# Mutating a minibinder against a TnpB family protein

An arginine stands on a strand near the end of the target, an RNA-guided endonuclease TnpB family protein from Bacillota, possibly shown here as a single domain.

Target sequence: MEQSFKYRIYPNKMQKEQLSNMFGCVRFVYNYYLNKRIEIYKTDKSSFGYTKCSADLTKLKKQTEYEWLNKVDSTALQSSLKNLDTALKYFFEQPKFGFPKFKSKKTHSYSYTTKYTNGNIELTNKQIKLPKLGFVKIKVSRSIQGRILSATVS

Starting minibinder, 69 residues: GKRPRYVFIRAIDPNDIDEDDLRDELRELLIQYEIEDDEDAEEEIEETFRELGSAEAEEVYREFLRDLR

The binder's strand paired with the target's first and last strands, the latter carrying that arginine, Arg147, while its helices lay near target Tyr50, Thr51 and Thr117. Every structure and binding effect below was computed, and none was measured. Each step mutated the template, meaning the best binder so far.

## Step 1: p.Arg69Ala

The p.Arg69Ala variant was predicted to keep the template's affinity. The binder's last residue had hydrogen-bonded through its backbone to target Lys52, which alanine only grazed. That bond apparently mattered little here, and the template stayed.

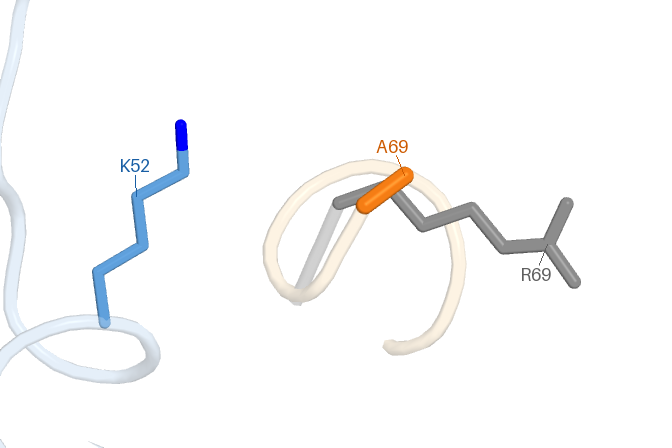
p.Arg69Ala beside target Lys52, with the old side chain gray, the new one orange and target residues blue. The close-ups each come from a single predicted structure, whose polar contacts are dashed; the description keeps to bonds found in a majority of the models.

## Step 2: p.Phe64Tyr + p.Leu68Ser + p.Arg69His

Owing to these mutations, the modelled complex weakened. Phe64 and Leu68, in the binder's third helix, had rested against target Thr51. Their more polar replacements largely let go, and His69 lost the bond to target Lys52. Thinner hydrophobic cover over the threonine may explain the loss.

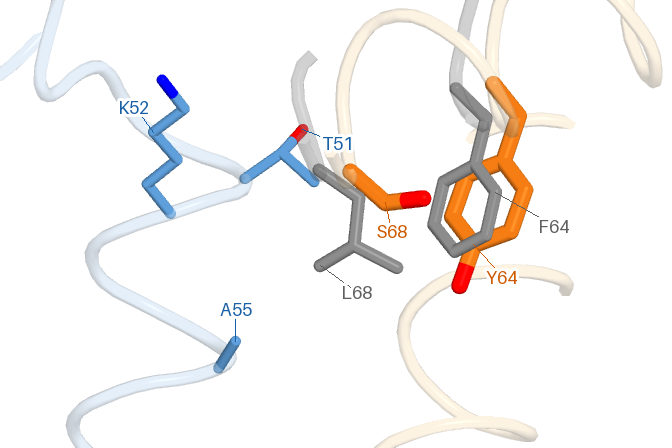
p.Leu68Ser and p.Phe64Tyr near target Thr51, Lys52 and Ala55.

## Step 3: p.Pro4Trp + p.Val7Trp + p.Gln32Tyr + p.Asp67Leu

This variant, assessed against the target, showed a large predicted loss in affinity. It had no reliable pose, so its contacts were unreadable. Binder Val7 had nestled among target Tyr7, Ile9, Ile128 and Ala151, where tryptophan plausibly would not fit, though any of the four mutations could have contributed.

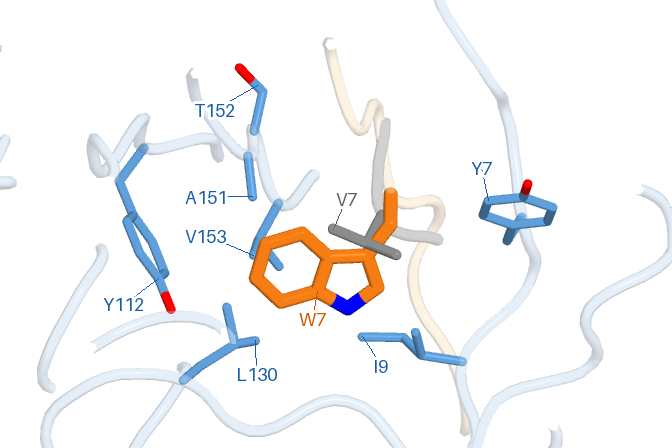
p.Val7Trp among target Tyr7, Ile9, Ala151 and Val153.

## Step 4: p.Arg5Tyr + p.Phe8Glu + p.Gln32Met + p.Asp40Ser

The variant was predicted to gain affinity and became the template. Binder Tyr5, just before the strand, retained contact with target Ile9 and Pro11 and traded Phe23 for Lys16 and Leu19, a largely nonpolar patch suited to a ring. Binder Glu8 hydrogen-bonded to target Ser4, whereas phenylalanine had leaned on Lys6.

Binder Met32 touched target Thr117 without glutamine's hydrogen bond, and Ser40 bonded through its backbone to target Asn118. No single mutation could be credited.

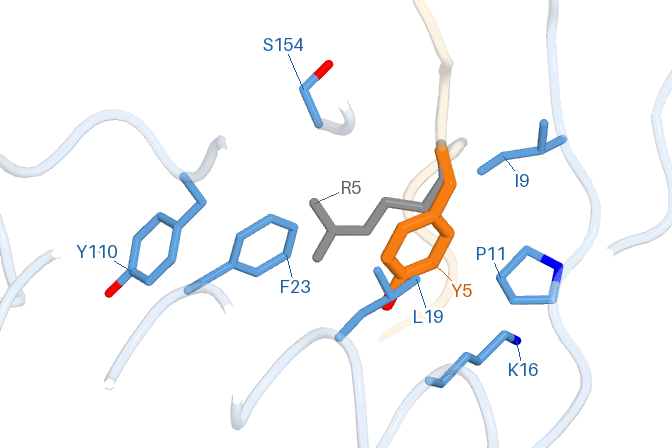
p.Arg5Tyr near target Ile9, Pro11, Lys16, Leu19 and Phe23.

## Step 5: p.Arg69Ala

Owing to p.Arg69Ala, the computed complex weakened this time. The binder's tail left target Lys52 to brush Thr75 and Thr117, and its hydrogen bonds to target Gln78 and Asn118 disappeared. A mutation tolerated on one template seemingly shifted the helices on another, so Arg69 stayed.

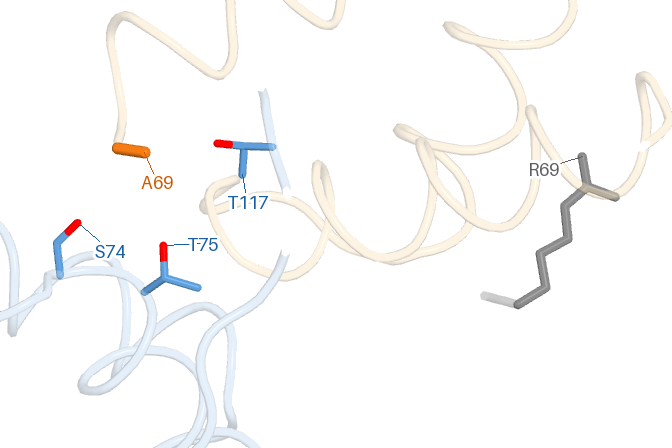
p.Arg69Ala near target Ser74, Thr75 and Thr117, with the old binder laid onto the new pose.

## Step 6: p.Glu43Asp

Variant p.Glu43Asp showed essentially no change in predicted affinity and was not adopted. This second-helix position held no lasting target contact with either acid, so shortening the side chain probably had little to disturb.

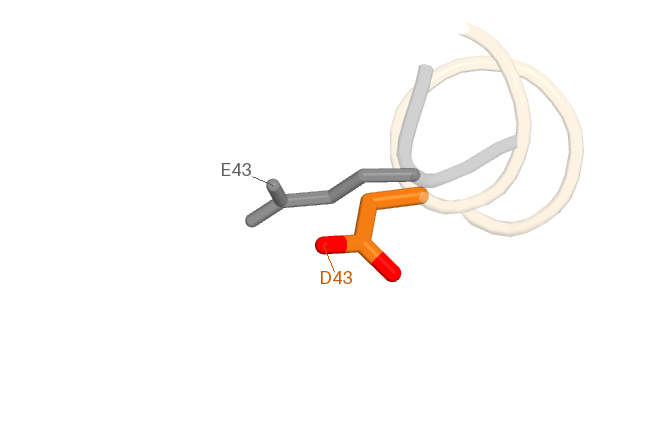
p.Glu43Asp, with no target residue close enough to draw.

## Step 7: p.Glu25Gln + p.Ser40Asp + p.Glu44Phe

The variant was expected to lose affinity. Binder Gln25 gave up a salt bridge to target Arg147, Asp40 lost the bond to target Asn118, and Phe44 abandoned glutamate's hydrogen bonds to target Thr117 and Asn118. A phenyl ring cannot replace such bonds, though its share of the loss was not isolated.

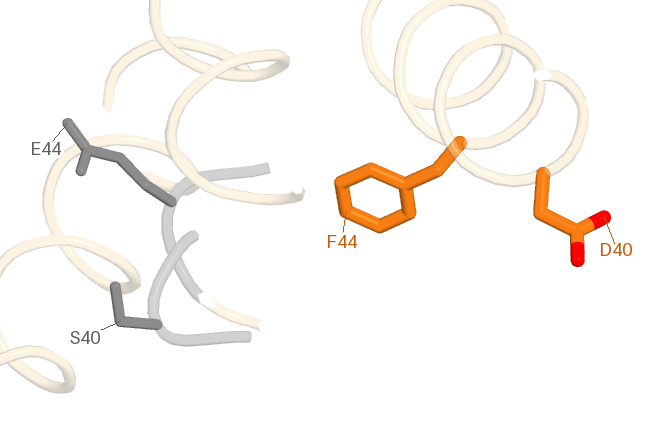
p.Glu44Phe and p.Ser40Asp, with the old binder laid onto the new pose and no target residue close enough to draw.

## Step 8: p.Glu25Lys

Owing to p.Glu25Lys, the modelled complex strengthened, and the mutation was carried forward. In the binder's first helix, the salt bridge to target Arg147 gave way to two neighboring positive charges, normally unfavorable. However, binder Glu28 gained a salt bridge to target Lys115, which may have compensated. The lost bridge was evidently dispensable, making it a doubtful culprit in step 7.

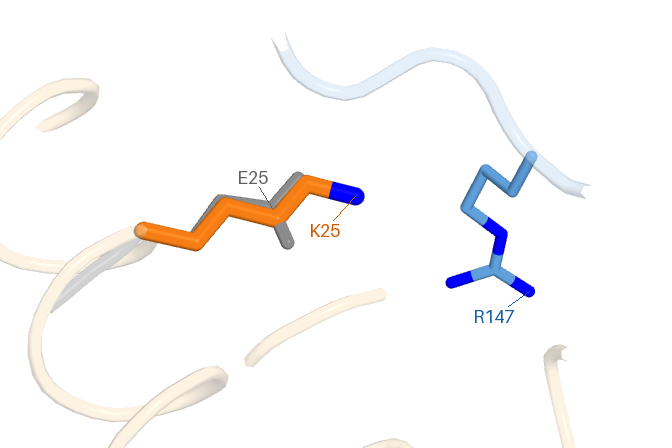
p.Glu25Lys beside target Arg147.

## Step 9: p.Tyr6Phe + p.Ile35Arg + p.Glu36Lys

For this variant, the calculation gave a large loss in affinity. Binder Phe6 preserved tyrosine's contacts with target Lys6, Arg8 and Ser154. In the first helix, however, Arg35 lost isoleucine's packing against target Ser54 and Ala55, and Lys36 lost the hydrogen bond to target Gln78. The two new positive charges therefore seemed the likelier cause.

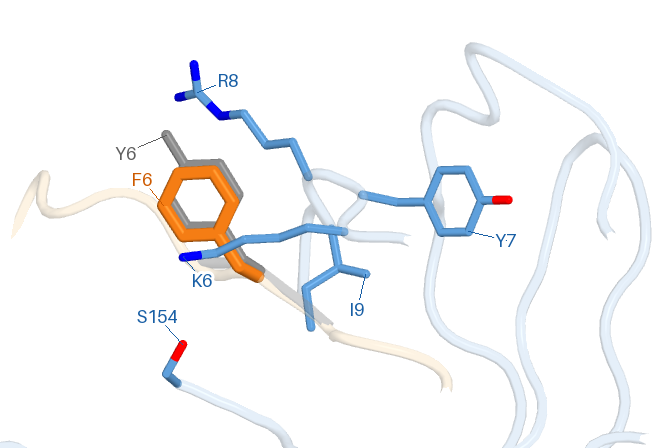
p.Tyr6Phe near target Lys6, Tyr7, Arg8 and Ser154.

## Step 10: p.Pro4Arg + p.Arg27Tyr + p.Arg62Glu

The variant was predicted to bind more tightly and became the template. Binder Arg27 had held no stable contact, whereas Tyr27 lay against target Tyr50 and hydrogen-bonded to Thr51, an attractive pairing for a ring with a hydroxyl. Binder Arg4 settled against target Arg8 despite their like charges, and Arg3 bonded to the backbone of target Tyr110. Position 62 remained out of contact, and the bridge to target Lys115 lapsed. The credit could not be divided.

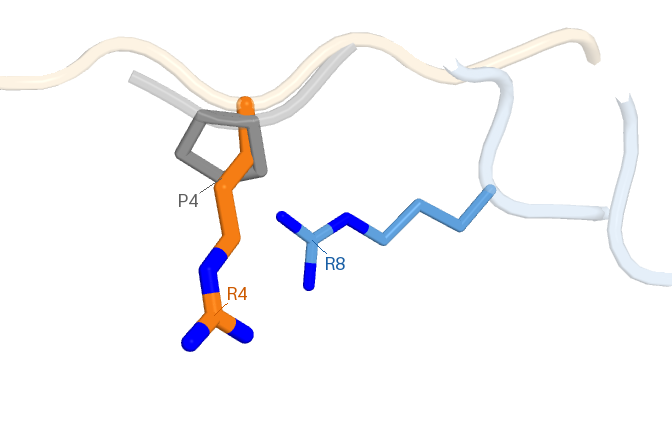
p.Pro4Arg beside target Arg8.

## Step 11: p.Tyr6Asn + p.Leu29Gln + p.Ile31Leu + p.Asp67Lys

Owing to these mutations, the computed complex weakened sharply. Binder Asn6 kept its backbone pairing but lost the ring's packing against target Tyr7 and Arg8. Leu31 exchanged target Ser54 for Thr51, and binder Tyr27 slipped off target Tyr50. Gln29 lost only a marginal contact, and Lys67 still touched target Thr51. The loss of aromatic packing at two sites was a plausible explanation.

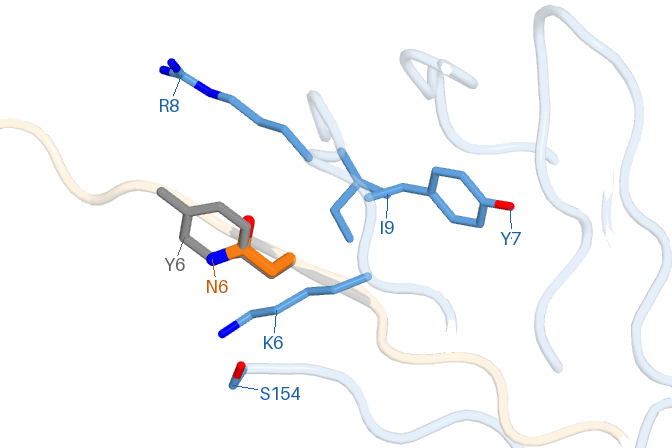
p.Tyr6Asn near target Lys6, Tyr7, Arg8 and Ser154.

## Step 12: p.Ile12Phe

Variant p.Ile12Phe returned a loss in predicted affinity. At the end of the binder's strand, isoleucine had touched target Glu2 and Leu149. Phenylalanine kept Leu149 but left Glu2 for Arg147, which binder Ile17 no longer touched. The larger ring probably disturbed the surrounding fit.

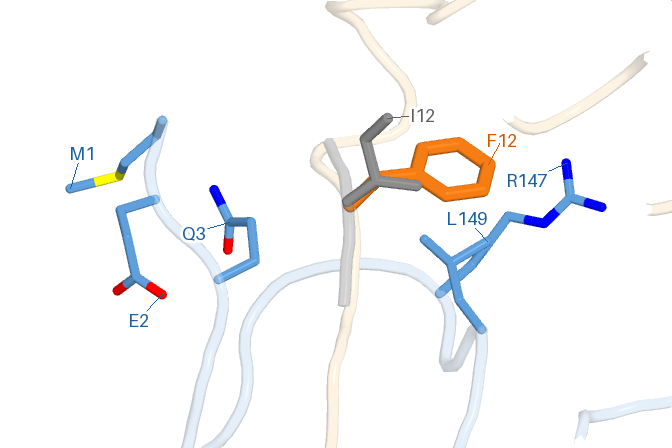
p.Ile12Phe near target Glu2, Arg147 and Leu149.

## Step 13: p.Asp21Leu + p.Asp37Gly + p.Glu51Met

The variant was expected to gain affinity and became the template. Binder Asp21, in the first helix, had made no lasting contact, but leucine reached target Leu149. Gly37 stayed clear of the target, and Met51, like the glutamate before it, merely skimmed target Arg147. The leucine pairing offered the clearest explanation, although removing three acids might also have helped.

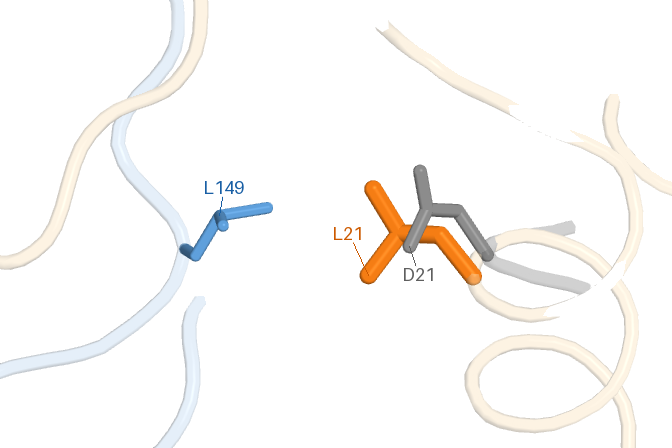
p.Asp21Leu beside target Leu149.

## Step 14: p.Arg3Ile + p.Tyr5Asp + p.Glu8Val + p.Ile35Tyr

Owing to these mutations, the modelled complex weakened greatly. Binder Ile3 lost the bond to target Tyr110, Asp5 surrendered packing against target Ile9, Lys16 and Leu19, and Val8 could not hydrogen-bond to target Ser4. Tyr35 lost target Ala55 while bonding through its backbone to Thr58. A short acid seemed ill suited to the nonpolar patch, but was only one of several suspects.

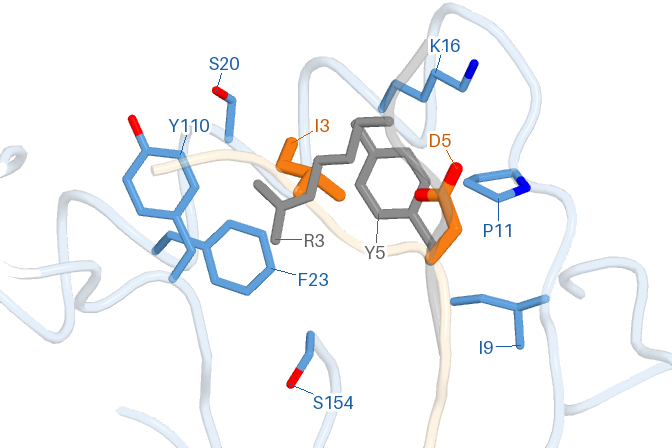
p.Tyr5Asp and p.Arg3Ile near target Ile9, Pro11, Lys16, Phe23 and Tyr110.

## Step 15: p.Ala11Ser + p.Pro14Ser + p.Glu44Val

This variant registered no real change in predicted affinity, and the template stayed. Binder Ser11 added a hydrogen bond to the backbone of target Gln145, Ser14 loosened proline's contact with target Arg147, and Val44 kept only its packing against target Asn118. Gains and losses may have cancelled, or each may have been small.

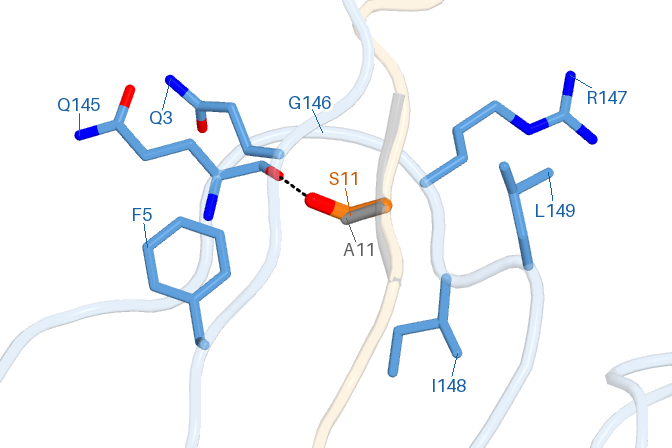
p.Ala11Ser near target Gln3, Phe5 and Gln145.

## Step 16: p.Ala11Leu

The p.Ala11Leu variant was predicted to match the template's affinity and was not adopted. Leucine kept the backbone bond to target Gln3 and reached target Phe5, Ile144 and Ile148. Meanwhile, binder Ile9 moved from target Ile144 and Ala151 to Leu123 and Ile128, suggesting that packing was redistributed with little net benefit.

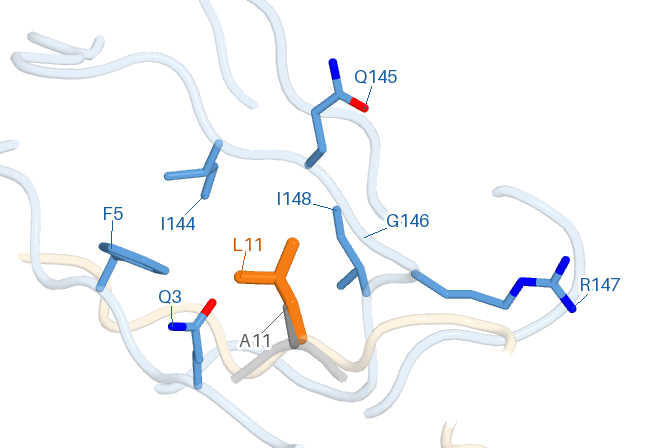
p.Ala11Leu among target Gln3, Phe5, Ile144 and Ile148.

## The resulting design

The best design was the template from step 13, combining the mutations of steps 4, 8, 10 and 13. It had a confidently modelled interface and was predicted to bind far better than the starting binder.

Final sequence: GKRRYYVEIRAIDPNDIDEDLLRDKLYELLIMYEIEGDESAEEEIEETFRMLGSAEAEEVYEEFLRDLR

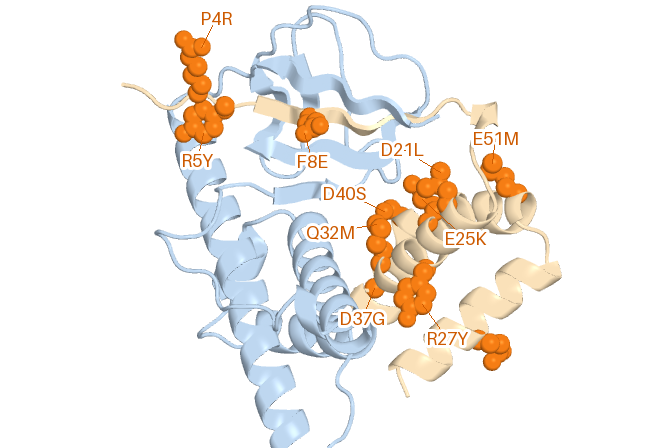
The whole final complex, with the target pale blue, the binder pale orange and side chains that differ from the start as orange spheres.

## What the predictions favored

The interface centered on binder residues 5 to 12, paired by backbone hydrogen bonds with two target strands. The predictions favored a tyrosine at 5, a ring at 6, compact branched side chains at 7, 9 and 12, and glutamate at 8 facing target Ser4. Position 11 tolerated alanine, serine or leucine.

Along the binder's helices, the preferred design placed Leu21 on target Leu149, Tyr27 and Ile31 on target Tyr50, Ile35 on target Ser54 and Ala55, and Phe64 and Leu68 on target Thr51. Binder Glu36 hydrogen-bonded to target Gln78, and Arg69 to target Lys52. Lysine outperformed glutamate at 25 and finally bonded to the backbone of target Tyr116.

The predictions disfavored phenylalanine at 12 and, on a later template, alanine at 69. With less certainty, because the mutations came in groups, they also argued against tryptophan at 7, small polar residues at 5, 6 or 68, and positive charges at 35 and 36.